Side-chain swaps in a nanobody against a DsbD N-terminal domain

The target is a thiol:disulfide interchange protein DsbD N-terminal domain-containing protein from Guyparkeria sp. SB14A.

Target sequence: MAEAAETTGGPGETRDHVAVEARAVEGGAAIIVRLAIDEGFHINANPASEDFLVPTRVTALDGEIGPIDYPEGRPFRAEFARSAIDVYEGVIELRVPVTGGMPTRLLLDLQACDDEVCLAPDEVEVAVDQGGE

Starting nanobody, numbered sequentially along the chain: EVQLVESGGGLVQPGGSLRLSCVGSGRTGVILAMGWYRQAPGQEPEFLARITVLGITDYADSVKGRFTISRDLAKSTVYLQMDYLKPEDTAVYYCNAIPGPNLPEAWGQGTQVTVSS

Co-folded model of the target and the binder:
């Protein structure tokens, strides 16, 4: 009989705390990426406030996208920093310009932290829903 | 809370090599960065090297090309390979970690490195 204490424990993964949706809008000129971050967690803004923080970033796995104007983060006071770091909490939306072929899939780099613990960085692939706007 | 334990220090002749290890324990999340500092008697602590959770490294100019930081994520361990050691490298070497938002930087107790003939 063995105690497998590490097989089910732990705080989960970054992707468990950030819901991601992507949909085409503006007749295919842009994609809206919606991030819903669990209560009590944050992810880093882009640009990140420190070189050891993983910024929230969107890249296209296919097609062509243009530069993203990432929203301004809100200040979060962390023990390791002299000044606040910029984070995203709650629900945010990113507008991703489409400059060539419409992507079918996007890749998000994310790292979720709560007030005490950072989870491993994650790369989350999301399909672009083309059924709407 | 993160606890750090250094090992691998000792006496070595000039031109020799040492490999320091630092084992972190006492956490359920990931450590954002781990690194090494040193302090010689009567001097301020000196940053040497840091490696982030993504494996990005940064080195002080004084040790670039001679020191190499690396890690083993499965063991929560960071290493400092020190080559071409000089008497000026004599110091107590400290491991450091940035564990997360609400915890201060963690420090080990230090390991002595002495470079002399």
């Amino acid at each position: 009989m063995a105690e497998a204490a590490e097989t089910t424990g732990g705080p989960g993964e970054t992707r468990d705390h950030v819901a991601v949706e992507a949909r085409a809008v503006e007749g295919g000129a842009a994609i809206i990426v919606r991030l819903a971050i669990d209560e009590g967690f944050h992810i880093n803004a882009n640009p990140a406030s420190e070189d050891f923080l993983v910024p929230t970033r969107v890249t296209a796995l296919d097609g062509e996208i243009g530069p993203i104007d990432y929203p301004e983060g809100r200040p979060f006071r962390a023990e390791f920093a002299r000044s606040a770091i910029d984070v995203y909490e709650g629900v945010i939306e990113l507008r991703v310009p489409v400059t060539g072929g419409m992507p079918t899939r996007l890749l998000l780099d994310l790292q979720a932290c709560d007030d005490e613990v950072c989870l491993a960085p994650d790369e989350v692939e999301v399909a672009v829903d083309q059924g709407g706007e | 809370e993160v606890q750090l334990v250094e090992s691998g220090g000792g006496l070595v002749q000039p031109g020799g090599s040492l490999r320091l290890s630092c084992v972190g324990s006492g956490r359920t999340g990931v450590i954002l960065a781990m690194g090494w500092y040193r302090q010689a008697p009567g001097q301020e602590p000196e940053f040497l090297a840091r490696i982030t959770v993504l494996g990005i490294t940064d080195y002080a100019d004084s040790v670039k090309g001679r020191f190499t930081i690396s890690r083993d994520l499965a063991k929560s361990t960071v290493y400092l390979q020190m080559d071409y050691l000089k008497p000026e490298d004599t110091a107590v070497y400290y491991c450091n970690a940035i564990p997360g938002p609400n915890l201060p930087e963690a420090w080990g107790q230090g390991t002595q490195v002495t470079v002399s003939s």

None of these binders has been made or tested, so every structure and binding effect is a prediction.

Trial 1 makes the swaps G29Y+L32S+I98K. Binder Gly29 grazes target Val117 and Cys118, while binder Leu32 and Ile98 both rest on target Phe52 and Phe80, with Leu32 also reaching Cys118. Predicted binding is weaker. No reliable pose emerges, perhaps because polar serine and charged lysine are poor partners for aromatic rings. The starting design remains the parent sequence, on which further swaps are made.

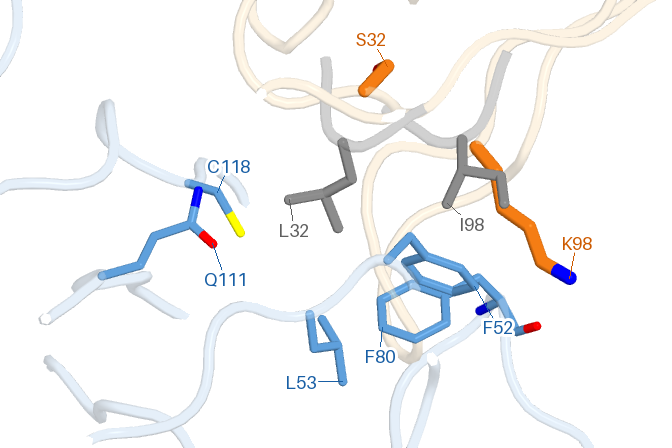
L32S and I98K overlaid on the parent pose near target Phe52 and Phe80, with old side chains gray, new ones orange and target residues blue. Each close-up shows one of several predicted models, with close polar atoms joined by dashes; the text goes by what most predictions agree on, which may be fewer bonds.

Trial 2 tries R27K+N102P. Binder Arg27 has no lasting contact, whereas Asn102 lies against target Asp115 and hydrogen-bonds to its backbone. The pair is predicted to boost binding and enters the parent sequence. Lys27 stays free of the target, and Pro102 leans on target Glu116. Binder Pro101 gains target Phe80 and moves its backbone hydrogen bond from Glu79 to Val117, while binder Pro104 meets Glu79. A reseated CDR3 loop may explain the gain, though neither swap is isolated.

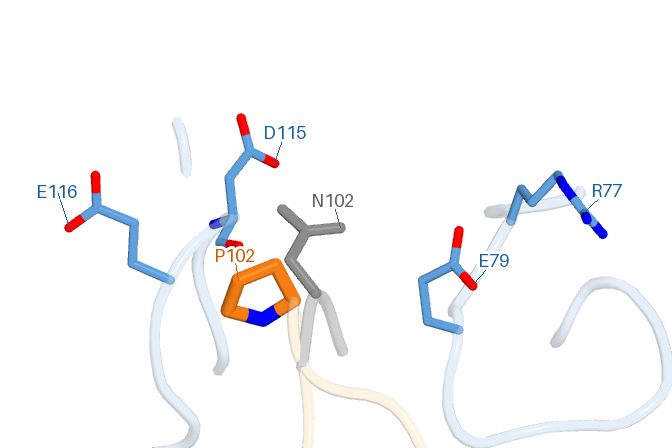
N102P beside target Asp115 and Glu116.

Trial 3 combines V30T+R50S+V53G. Binder Val30 makes a backbone hydrogen bond with target Cys118 and lies against Leu119 and Ala120. Binder Arg50 only brushes target Asp51 and Phe52 here, and Val53 touches target Pro121. Predicted binding is much weaker, with no dependable pose. Making one valine polar and removing the other's side chain may cost nonpolar contact along this stretch of the target.

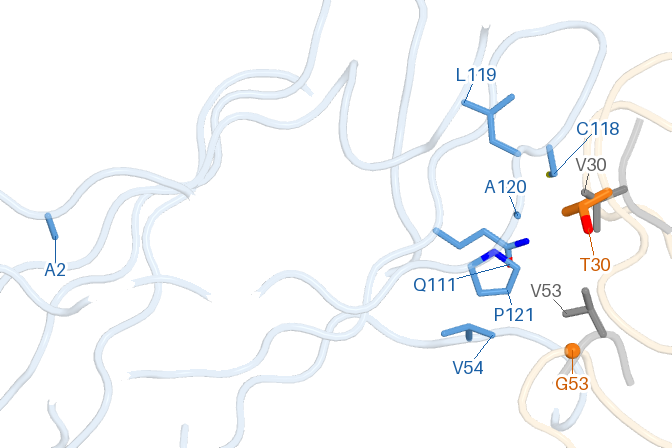
V30T and V53G near target Cys118, Leu119, Ala120 and Pro121.

Trial 4 is P101K alone. Binder Pro101 nestles against target Phe76, Phe80 and Cys118, with a backbone hydrogen bond to Val117. The swap is predicted to diminish binding sharply. The binder's placement becomes uncertain, suggesting that this version of the loop cannot readily fit a long, charged side chain where the compact ring sits.

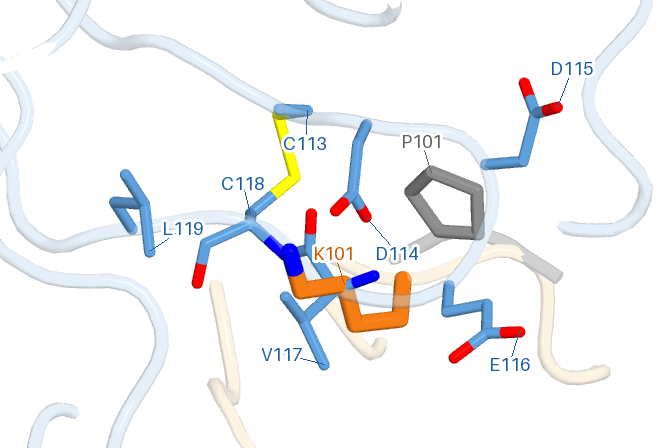
P101K overlaid on the parent pose near target Cys113, Val117 and Cys118.

In trial 5 the swaps are G100Y+E105K. Binder Gly100 skims target Phe80 and Cys118, and Glu105 skims target Glu79 and Phe80. Predicted binding is far weaker, and no pose is trustworthy. Lysine might be expected to suit the acidic Glu79, but tyrosine may need more room than the glycine position offers.

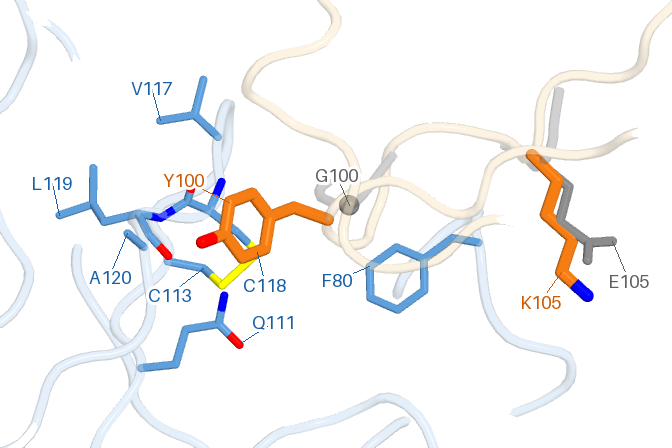
G100Y and E105K overlaid on the parent pose near target Phe80 and Cys118.

Trial 6 tests P102G, replacing the binder proline that leans on target Glu116. This is predicted to boost binding greatly, and Gly102 joins the parent sequence. It forms backbone hydrogen bonds with target Asp115 and Glu116. Binder Pro101 adds target Ala78 and returns its backbone bond from Val117 to Glu79, while binder Pro104 loses its packing there. Glycine has the backbone NH that proline lacks, but so does the original asparagine, so small size and flexibility probably matter too.

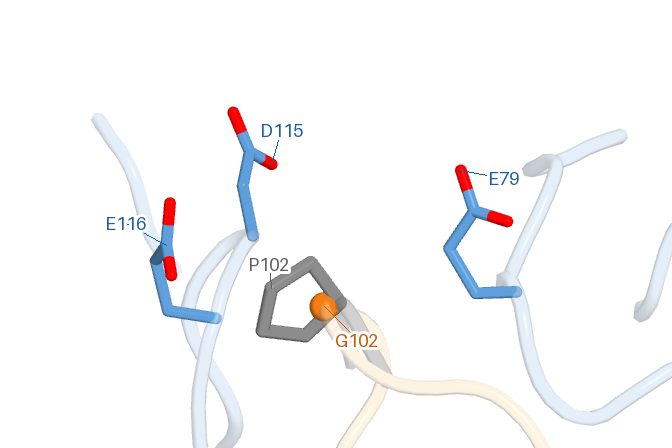
P102G beside target Glu79, Asp115 and Glu116.

Trial 7 applies P101K to the updated parent sequence. Binder Pro101 is now enclosed by target Phe76, Ala78, Phe80, Cys113, Asp115, Val117 and Cys118. Predicted binding is much weaker, and the pose is unresolved. A neighboring glycine is apparently not enough to accommodate lysine in this largely nonpolar pocket.

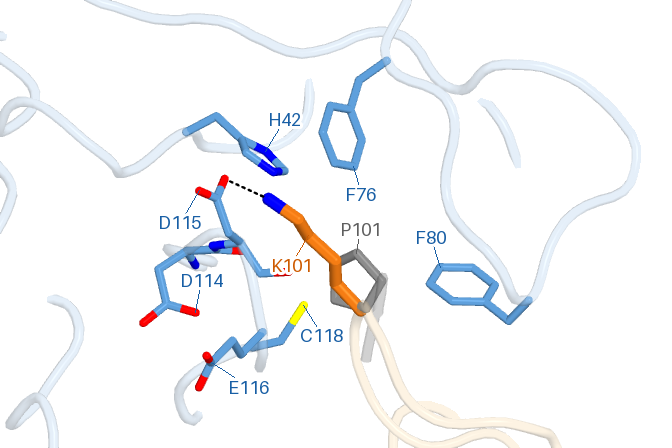
P101K near target His42, Phe76, Phe80 and Cys118.

Trial 8 takes G29Y by itself, at the binder glycine that grazes target Val117 and Cys118. The swap is predicted to diminish binding substantially. Tyr29 does settle against target Pro11 and Val117, so its contacts do not explain the loss. The CDR1 loop may need a backbone shape that comes more easily to glycine.

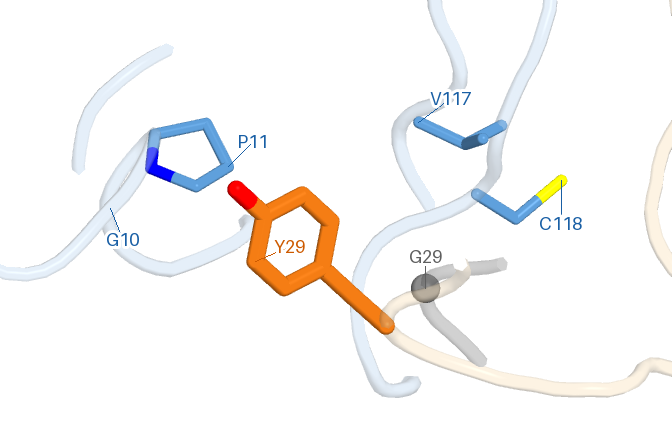
G29Y with target Pro11, Val117 and Cys118.

Trial 9 brings together I56R+P101K+L103Y. Binder Ile56 has no persistent contact, Pro101 fills its pocket, and Leu103 makes a backbone hydrogen bond with target Phe80. Predicted binding is far weaker. Without a credible pose the cause is unclear, although losing proline's fit could contribute.

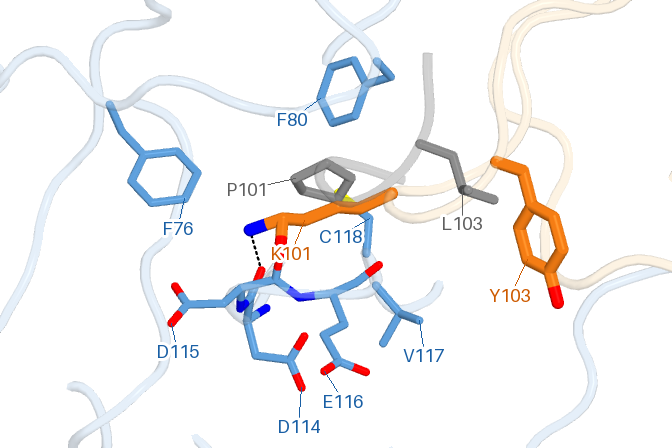
P101K and L103Y near target Phe76, Phe80 and Glu116.

Trial 10 isolates I56R, at a binder position that makes no regular contact. Predicted binding is essentially unchanged, and the parent sequence keeps isoleucine. Arg56 donates a hydrogen bond to the backbone of target Asp51. Such a bond at the rim of an interface may do little more than replace one with water.

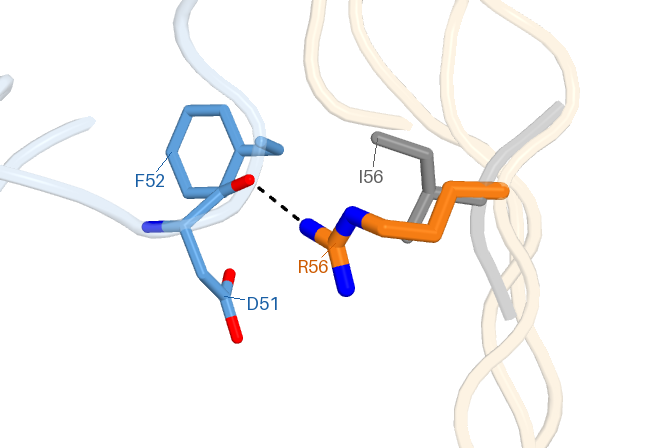
I56R beside target Asp51 and Phe52.

Trial 11 makes R50K+G100L+P104I. Binder Arg50 forms a salt bridge with target Asp51, Gly100 lies lightly against target Phe80 and Glu116 through Cys118, and Pro104 brushes target Glu79 and Phe80. Together the swaps are predicted to diminish binding severely, leaving no reliable pose. Lysine keeps the positive charge, so crowding or reshaping of CDR3 is a plausible cause.

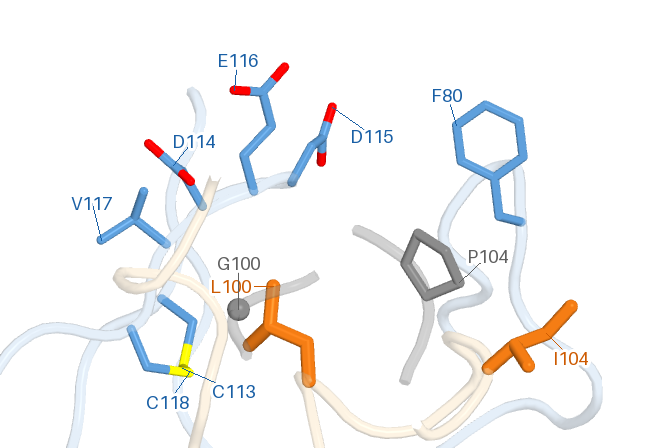
G100L and P104I near target Phe80, Glu116 and Cys118.

Trial 12 tries R50D+T52M+G102W. Binder Arg50 pairs with target Asp51, Thr52 rests on target Phe52, and Gly102 bonds to the backbone of target Asp115 and Glu116. Predicted binding is much weaker, with the placement in doubt. Aspartate would put like charges together, and tryptophan may obstruct the close approach that glycine allows.

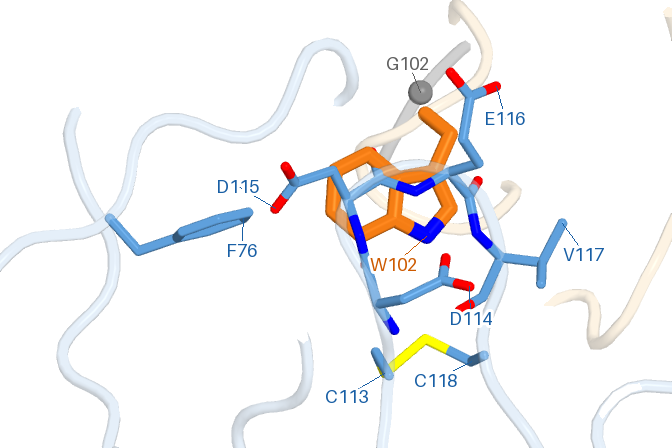
G102W overlaid on the parent pose near target Asp115 and Glu116.

Trial 13 pairs V30M+L103I. Binder Val30 lies along target Cys118, Leu119 and Ala120, bonding to the Cys118 backbone, while Leu103 bonds to the backbone of target Phe80. The pair is predicted to diminish binding heavily, and no firm pose results. Both replacements are nonpolar, which points to shape: methionine is longer, and isoleucine branches closer to the backbone.

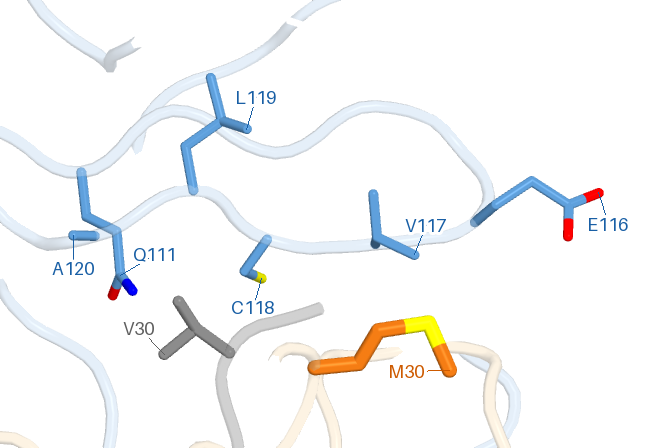
V30M overlaid on the parent pose near target Cys118, Leu119 and Ala120.

Trial 14 combines I56R+P101K, changing the binder's uninvolved Ile56 and its enclosed Pro101. Predicted binding is far weaker. Lys101 does enter the pocket, reaching target Ile85 and hydrogen-bonding to His42 and Asn44. However, binder Val30 loses its packing on target Cys118, binder Leu103 loses its bond to target Phe80, and binder Arg56 sits near the similarly charged target Arg57. These costs may outweigh the new bonds.

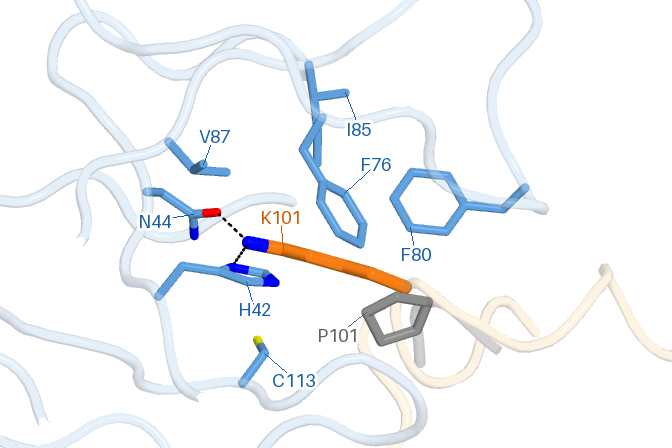
P101K with target His42, Asn44, Phe76 and Ile85.

In trial 15 the swaps are L32F+G102N. Binder Leu32 fits against target Phe52, Phe80 and Cys118, and Gly102 bonds to the backbone of target Asp115 and Glu116. Predicted binding is considerably weaker, with no convincing pose. Phenylalanine may overfill the space, and restoring asparagine probably gives up glycine's advantage.

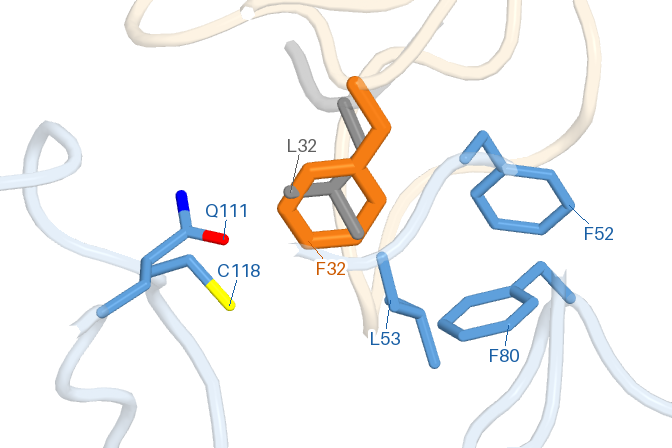
L32F among target Phe52, Phe80 and Cys118.

Trial 16 tests V53S+P101K. Binder Val53 touches target Pro121, and Pro101 occupies the pocket by target Phe76. These swaps are predicted to diminish binding strongly, and the pose is uncertain. P101K alone does as much to this parent sequence, so little can be concluded about serine.

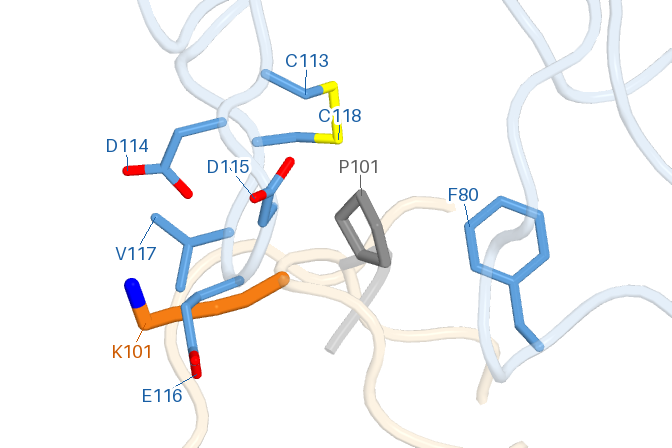
P101K overlaid on the parent pose near target Phe80, Cys113 and Cys118.

Trial 17 makes T28W+P101E, at the binder's Thr28, which has no stable contact, and the pocket-filling Pro101. Predicted binding is much weaker, and no dependable pose appears. Burying a negative charge near target Glu79 and Asp115 is probably costly, though tryptophan's share is unknown.

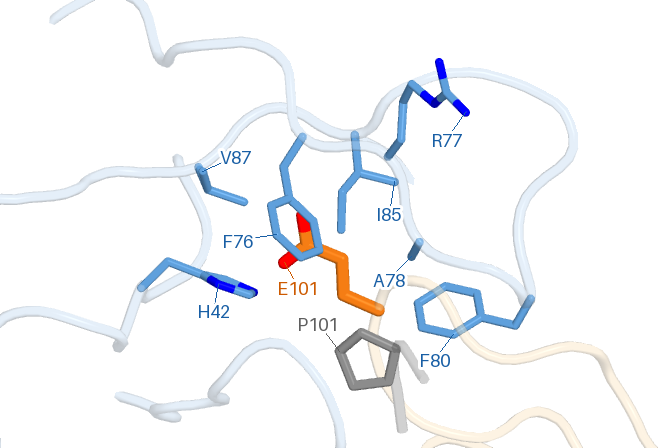
P101E overlaid on the parent pose near target His42, Phe76 and Phe80.

Trial 18 combines I31F+P101K+L103Y. Binder Ile31 has no steady contact, Pro101 sits in the pocket, and Leu103 bonds to the backbone of target Phe80. Predicted binding is stronger, and all three swaps enter the parent sequence. Lys101 hydrogen-bonds to target His42 and Asn44, lays its chain against Phe76, Ala78, Ile85, Cys113 and Cys118, and makes backbone bonds with Glu79 and Glu116. Tyr103 keeps the Phe80 bond and adds packing on target Glu116. Binder Leu32 loses target Phe80, while binder Asp58 is no longer close to the like charge of target Asp51. Phe31 makes no lasting contact, yet the other two swaps fare poorly in trial 9, with I56R and without I31F. Phe31 may therefore support the loops indirectly, but no variant isolates it.

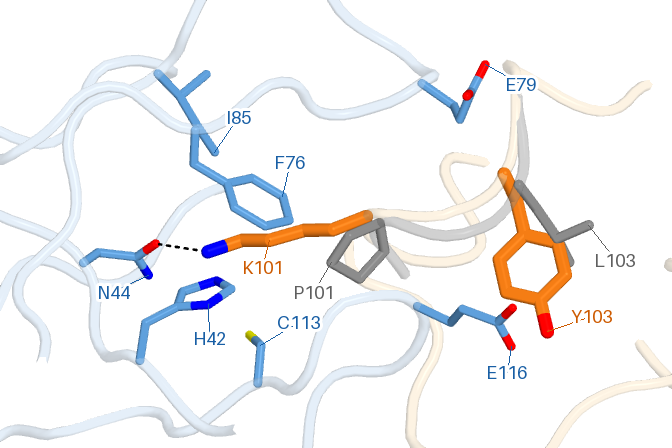
P101K and L103Y with target His42, Asn44, Glu79 and Glu116.

This is the best design overall, carrying R27K+I31F+P101K+N102G+L103Y. Its interface is modelled confidently, and its predicted binding is far stronger than at the start.

Final sequence: EVQLVESGGGLVQPGGSLRLSCVGSGKTGVFLAMGWYRQAPGQEPEFLARITVLGITDYADSVKGRFTISRDLAKSTVYLQMDYLKPEDTAVYYCNAIPGKGYPEAWGQGTQVTVSS

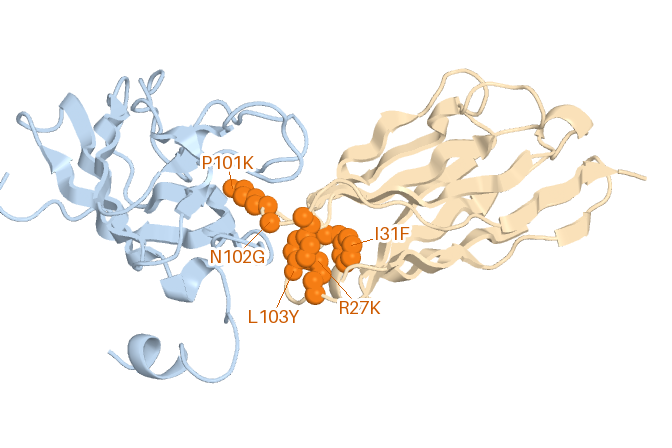
The final complex, with the target pale blue, the binder pale orange and side chains that differ from the start as orange spheres.

Against this target, the predictions favor a CDR3 that bonds to the backbone of target Glu79, Phe80 and Glu116, with glycine at binder position 102. Binder position 101 fills the pocket beside target Phe76. Proline suits it in most settings, while lysine, reaching target His42 and Asn44, is favored only alongside Phe31 and Tyr103.

Elsewhere, the favored designs keep aliphatic side chains: binder Val30 along target Cys118 through Ala120, binder Leu32 and Ile98 at target Phe52, and binder Val53 and Leu54 at target Pro121. Binder Ala33 and Thr52 also meet target Phe52, and binder Arg50 supplies a positive charge for target Asp51. The predictions argue against tyrosine at binder position 29 and, less directly because those swaps come in groups, against bulk at 100 or 102, acids at 50 or 101, and polar or larger replacements for Val30 and Leu32.